User: The target is a Metatheria protein containing a cytosolic fatty-acid binding protein domain.

Target sequence: MTFPKQLLGKWRLVESKGFDEYMKEVGVGMALRKMAGMAKPDVYISENGDVITIKTESTIKTTQFSFKLGEKFDETTADGRKTQTLCTLDNDTLIQLQAWDGKESTITRKVEDGKLLVDCVMNNVTCHRVYEKAE

Starting minibinder: SEEEERKREREMRNLLEVLRERLKEKGYSDSEIEKAVRSLVRQIEGQGMFGEAAKLAKAVKKMSDEALREIVEEAKKQ

Here is the predicted structure of the unmutated complex.
């Protein structure tokens, strides 16, 4: 599997819809949702060999995780969930499936027209976030 | 380390003080303020955010009146 080169780099959030609703669906409390909603994070996606690292820097928290495509790993999410996570490719779309406590959430990342499009889905709740290339 | 714990404690106290001050400025009662503070502490514990208190304090300083009201109303339901 070859990781899509267009996903790599530094990305800056420029548009967000549905993030509060998604955070509520995954279980984030009201006060922290209000603070997280004020954030405009930078996302760094990098590759070293077959290991991919995604780092998210926001004004309230920095997180990162690393993985190999097709290999399950244990993830602690920014909001504190401990998930069994699997990242795969569907064409040039990165699909991150998180599973915990009989629940699941899917995060997809793809590049269109030079922008990183990130969708977060849990149950019938969808969040859409758009990033511009920063460097 | 013991230095890191003391720094976290100072930053946490400052965060809670900022929230109390914002809510007092908006006329909330001591009871309402206390509930909101306890609710924030529980959320921070539940999501592992103790190390982020300085950043959260900055967020509280910039928070809208509407967001503060929602936080208080949710805490009152506890």
């Amino acid at each position: 599997m070859t990781f899509p080169k267009q996903l790599l780099g530094k990305w800056r959030l420029v548009e967000s819809k549905g993030f509060d609703e998604y955070m509520k669906e995954v279980g984030v409390g009201m006060a922290l949702r209000k603070m997280a909603g004020m954030a405009k994070p930078d996302v760094y996606i990098s590759e070293n060999g077959d290991v991919i690292t995604i780092k998210t820097e926001s004004t309230i928290k920095t997180t990162q995780f690393s993985f190999k495509l097709g290999e399950k790993f244990d993830e602690t999410t920014a909001d504190g969930r401990k998930t069994q996570t699997l990242c795969t490719l569907d064409n040039d779309t990165l699909i991150q499936l998180q599973a915990w406590d009989g629940k699941e959430s899917t995060i997809t990342r793809k590049v269109e027209d030079g922008k990183l499009l990130v969708d977060c889905v849990m149950n019938n709740v969808t969040c859409h976030r758009v990033y511009e290339k920063a460097e | 380390s013991e230095e890191e714990e003391r720094k976290r404690e100072r930053e946490m106290r400052n965060l809670l003080e900022v929230l109390r001050e914002r809510l007092k400025e908006k006329g909330y009662s001591d009871s309402e303020i206390e509930k909101a503070v306890r609710s924030l502490v529980r959320q921070i514990e539940g999501q592992g955010m103790f190390g982020e208190a300085a950043k959260l304090a900055k967020a509280v300083k910039k928070m809208s009146d509407e967001a503060l009201r929602e936080i208080v109303e949710e805490a009152k339901k506890q």

Model: All structures and binding effects here are predictions, not measurements.

User: What does K55R do in the binder?

Model: Binder Lys55, in helix 3, rests against target Thr59 and Ile60. The substitution is expected to hurt binding, so the starting design remains the incumbent. Arginine keeps both contacts and adds a hydrogen bond to the target's Ser58 backbone, leaving the decline unexplained.

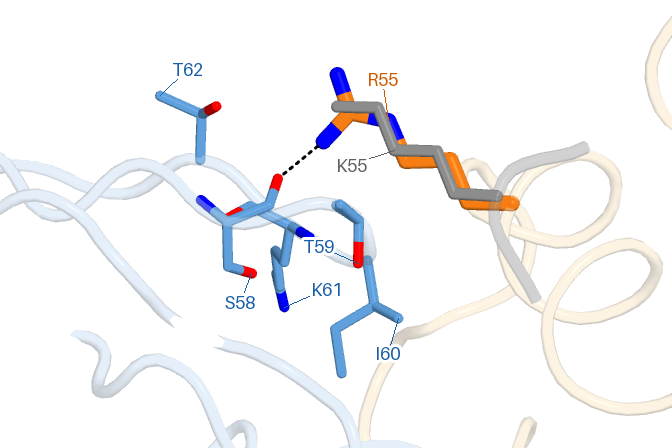
K55R is shown near target Ser58 to Thr62, with the old side chain gray, the new one orange and target residues blue. Each close-up shows one of several predicted models, with close polar atoms joined by dashes; some don't hold up in repeat predictions, and the text doesn't count them.

User: How about L40F+E70F+E74F?

Model: Binder Leu40, in helix 2, touches target Met35. In helix 4, Glu70 forms a salt bridge with target Lys34, and Glu74 meets target Met30. This candidate is predicted to diminish binding sharply. No reliable pose emerges; three rings may be too bulky, and phenylalanine cannot form the salt bridge.

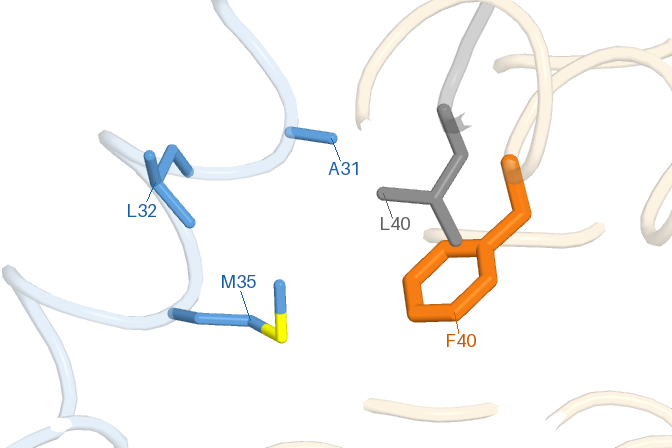
L40F is shown with target Ala31, Leu32 and Met35.

User: And I71F?

Model: Binder Ile71, in helix 4, sits against target Ala31 and Lys34. Phenylalanine is expected to hurt binding badly. The binder cannot be placed confidently, perhaps because a ring doesn't fit so near the target helix.

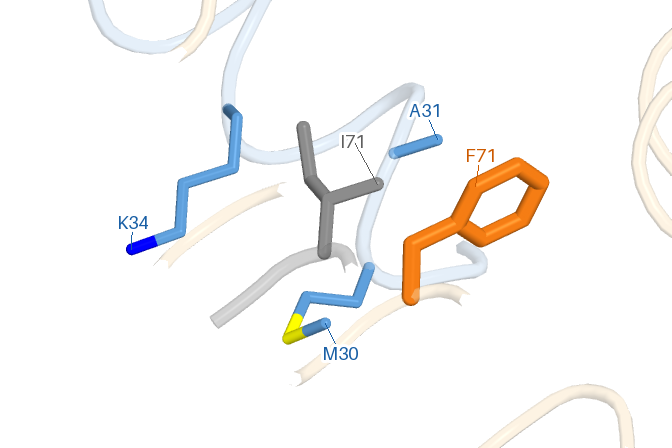
I71F appears beside target Met30, Ala31 and Lys34.

User: What about E70Y?

Model: This replaces the binder's salt-bridge partner for target Lys34, and is predicted to diminish binding greatly. Tyrosine lies against target Met30 and Lys34, while binder Ile71 loses that lysine. Aromatic packing seems a poor replacement for the original arrangement.

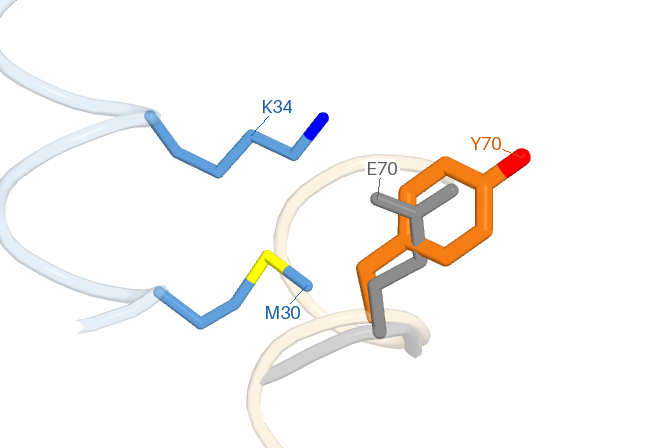
E70Y is drawn with target Met30 and Lys34.

User: How does L40K+L56F+I71V fare?

Model: Binder Leu56, in helix 3, nestles among target Leu32, Met35 and Ile60. Binder Leu40 shares that methionine, and Ile71 touches target Ala31 and Lys34. Together the substitutions are expected to hurt binding severely. There is no dependable pose; adding charge and reshaping two hydrophobic side chains may spoil the fit.

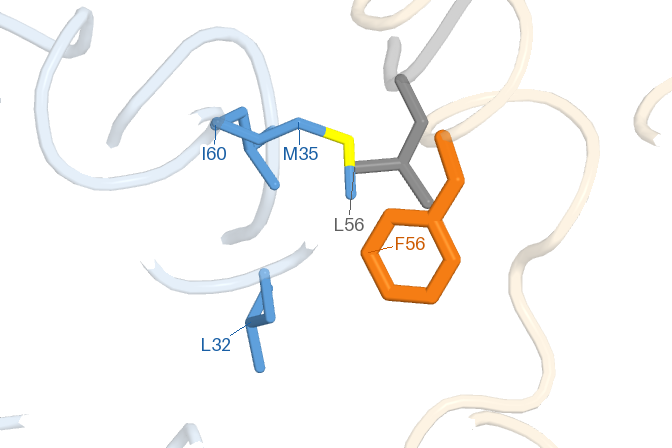
L56F appears with target Leu32, Met35 and Ile60.

User: What happens with Q47R+M63L+E74D?

Model: Binder Gln47, in helix 2, touches target Val28, Leu32 and Asp79, hydrogen-bonding to the aspartate's backbone. Binder Met63, in a loop, meets target Met35, and Glu74 meets target Met30. The combination is predicted to boost binding and becomes the incumbent.

Arg47 forms a salt bridge with target Asp79 and hydrogen-bonds to the backbones of target Val26, Gly27 and Asp79, despite the like charge of target Arg81 nearby. Leu63 spans target Lys34, Met35 and Met38, while Asp74 keeps target Met30. Binder Lys62 replaces Ala59 against target Met38. Both polar anchoring and broader packing may contribute, but no substitution is isolated.

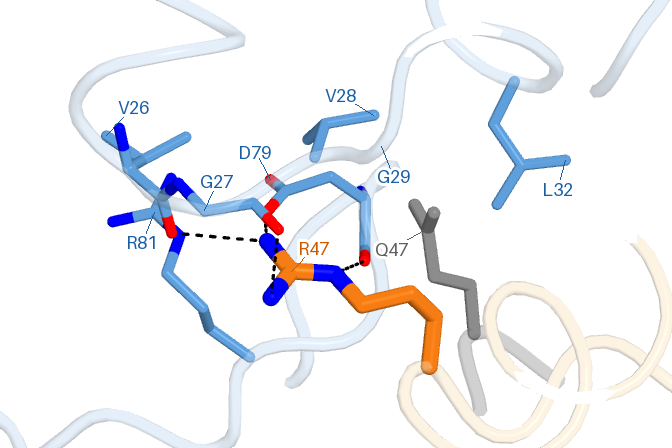
Q47R is shown among target Val26, Gly27, Val28, Leu32, Asp79 and Arg81.

User: How does E52K+K62L+D74E compare with that incumbent?

Model: Binder Glu52, in a loop, touches target Lys61; binder Lys62 and Asp74 touch target Met38 and Met30, respectively. These substitutions are expected to hurt binding. Leu62 and Glu74 keep those partners, but Lys52 instead bonds to the target's Thr62 backbone. Repulsion from target Lys61 may play a part.

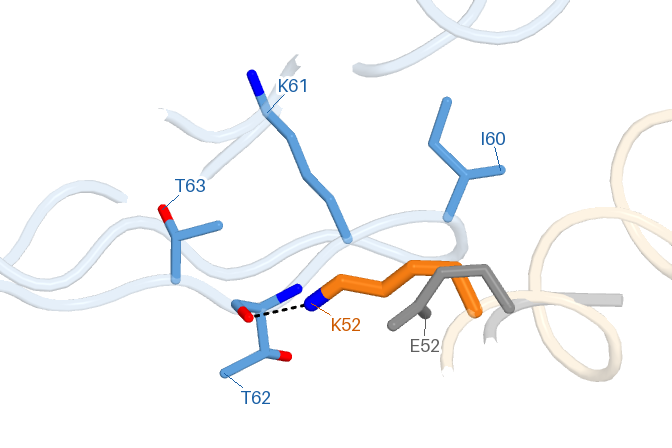
E52K is drawn near target Ile60 to Thr63.

User: And L63F+A67E+D74L?

Model: Binder Leu63 covers target Lys34, Met35 and Met38. In helix 4, Ala67 meets the same lysine and Asp74 meets target Met30. The trio is predicted to diminish binding steeply. Its placement is uncertain, possibly because larger side chains at 63 and 67 crowd the target helix.

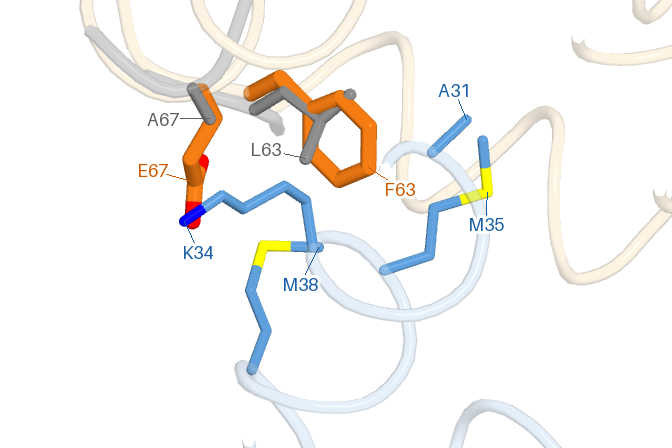
L63F+A67E is laid onto the incumbent's pose beside target Ala31, Lys34, Met35 and Met38.

User: What does R47N+L56S+I71W do?

Model: It replaces the binder's salt bridge to target Asp79, its leucine among target Leu32, Met35 and Ile60, and its isoleucine against target Ala31 and Lys34. That is expected to hurt binding greatly. Asn47 still bonds to the aspartate's backbone but lacks the salt bridge, Ser56 retains only target Met35, and Trp71 only target Ala31. Any of these losses could matter.

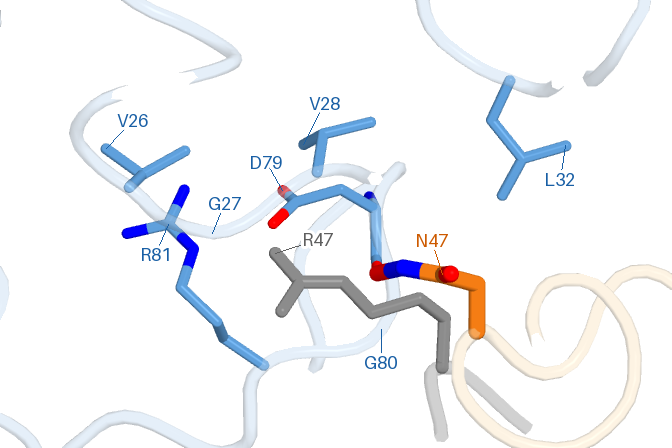
R47N appears with target Val28, Leu32, Asp79 and Arg81.

User: What about A59Q?

Model: Binder Ala59, in helix 3, touches target Met35. Predicted binding is essentially unchanged, so the incumbent stays. Glutamine also reaches target Met38 and Ile60 and hydrogen-bonds to target Thr59, but binder Leu63 loses target Met35, perhaps offsetting the gains.

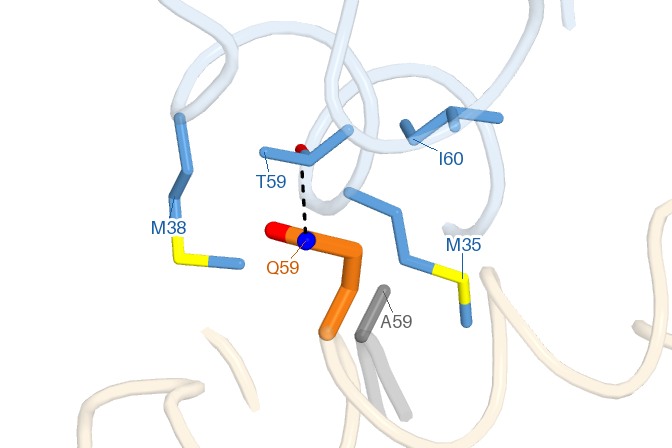
A59Q is shown with target Met35, Met38, Thr59 and Ile60.

User: And L40F+E52G+L56Y?

Model: Both binder leucines touch target Met35, with Leu56 also reaching target Leu32 and Ile60; Glu52 meets target Lys61. This candidate is predicted to diminish binding markedly. Both rings find hydrophobic partners, but Gly52 makes no lasting contact, and binder Arg47 loses target Val28 and Leu32. The added bulk may displace helix 2.

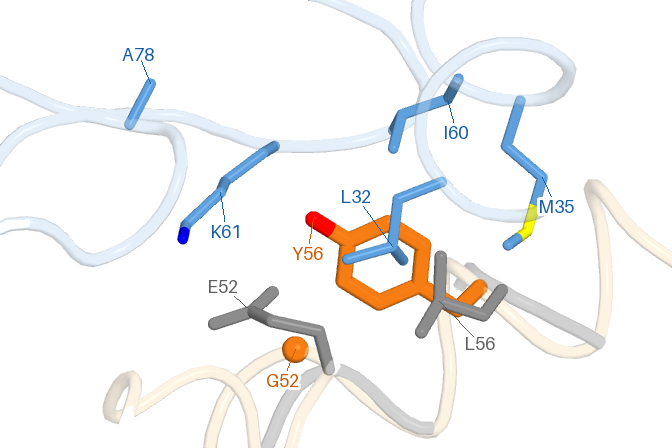
L56Y+E52G is drawn with target Leu32, Met35, Ile60 and Lys61.

User: How about Q43L+I44Y+E52D?

Model: In helix 2, binder Gln43 touches target Gly29 and hydrogen-bonds to the backbones of target Ala31 and Leu32, while Ile44 grazes that leucine. Glu52 meets target Lys61. The set is expected to hurt binding badly. Leu43 loses the hydrogen bonds, Tyr44 finds no stable partner, and Asp52 bonds to target Ile60 backbone to backbone. Losing a polar group at 43 may contribute.

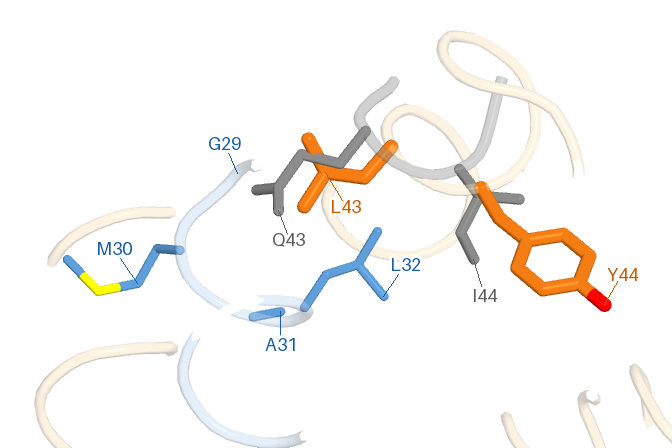
Q43L+I44Y appears beside target Gly29 to Leu32.

User: What happens with L40R+A67S+I71L?

Model: Binder Leu40 rests on target Met35, Ala67 on target Lys34, and Ile71 on target Ala31 and Lys34. Replacing them is predicted to diminish binding sharply. No trustworthy pose results; these positions may tolerate added polarity or altered branching poorly.

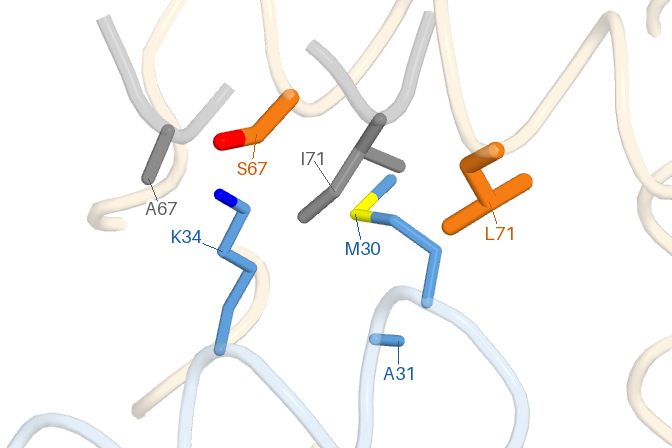
I71L+A67S is shown with target Met30, Ala31 and Lys34.

User: And L40G alone?

Model: Removing this binder side chain from target Met35 is expected to hurt binding severely. Glycine only brushes target Ala31, and binder Leu63 loses target Met35 and Met38. Leucine probably supports the surrounding packing, and glycine may also loosen the helix.

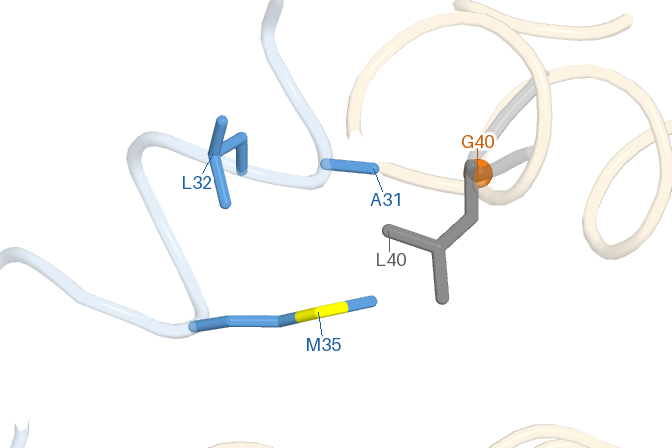
L40G is drawn near target Ala31, Leu32 and Met35.

User: What does Q43E do?

Model: Binder Gln43 lies against target Gly29, Ala31 and Leu32, bonding to the backbones of the latter two. Glutamate is predicted to boost binding, making this candidate the incumbent. It hydrogen-bonds to the target's Gly29 backbone and still touches target Leu32. Binder Ile71 gains target Met30, though Leu40 loses target Met35 and Arg47 its bond to target Val26. A negative charge plausibly suits the start of the target helix, where backbone NH groups are exposed.

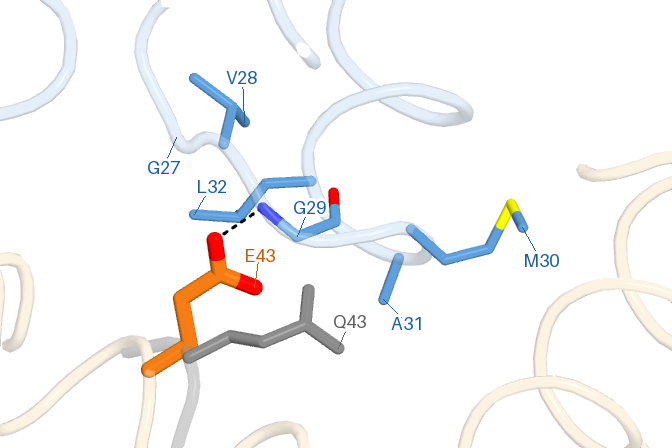
Q43E appears beside target Gly27 to Leu32.

User: How does N14H+K24R+E70A compare?

Model: Binder Asn14 and Lys24, in helix 1, have no persistent target contact; Glu70 touches target Met30 and forms the salt bridge with target Lys34. Binding is expected to stay about level, and the incumbent stands. His14 and Arg24 remain off the interface, and Ala70 keeps only target Met30. The salt bridge thus seems dispensable, suggesting that tyrosine's earlier problem is bulk.

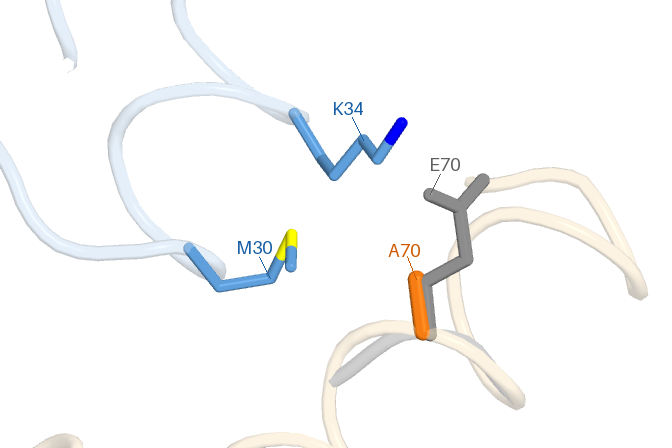
E70A is shown with target Met30 and Lys34.

User: And L56P?

Model: Binder Leu56 sits among target Leu32, Met35 and Ile60. Proline is predicted to diminish binding greatly. It only skims target Met35, Thr59 and Ile60, and binder Lys55 loses its packing against the latter two. Proline likely distorts helix 3 while leaving the hydrophobic patch underfilled.

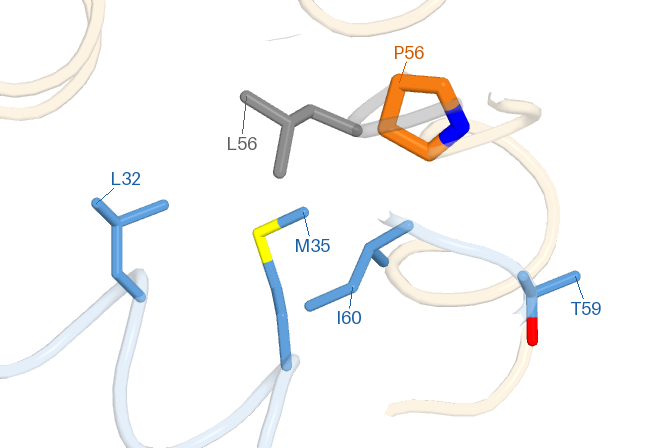
L56P is drawn with target Leu32, Met35, Thr59 and Ile60.

User: Which design is best overall?

Model: The one carrying Q43E+Q47R+M63L+E74D, which is predicted to bind far better than the start.

Final sequence: SEEEERKREREMRNLLEVLRERLKEKGYSDSEIEKAVRSLVREIEGRGMFGEAAKLAKAVKKLSDEALREIVEDAKKQ

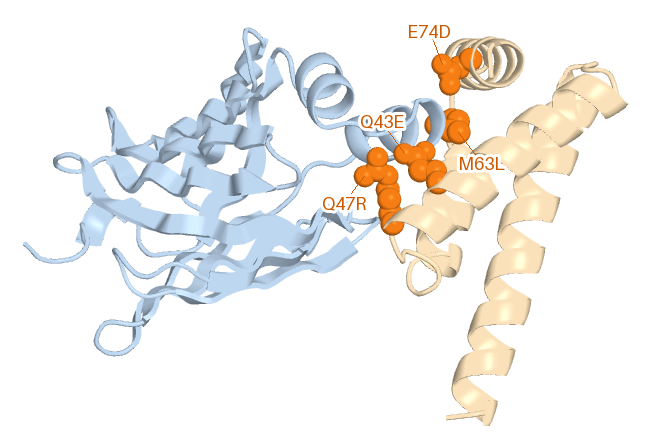
The final complex shows the target in pale blue, the binder in pale orange and the substituted side chains as orange spheres.

User: What does this target want from a binder?

Model: The predictions favor aliphatic packing along the target's Met30 to Met38 helix and Ile60: leucine at binder positions 40 and 56, isoleucine at 71, and probably leucine at 63 with a small residue at 67. Beside that patch, they favor glutamate at 43 near the target's Gly29 backbone and, judging from combined substitutions, arginine at 47 for target Asp79 and glutamate at 52 for target Lys61. Binder position 59 tolerates glutamine, and 70 tolerates alanine.

They disfavor aromatic rings at 70 and 71, glycine at 40, proline at 56 and arginine at 55. Every candidate adding phenylalanine, tyrosine or tryptophan is expected to hurt binding greatly, so a close fit appears to matter more than size.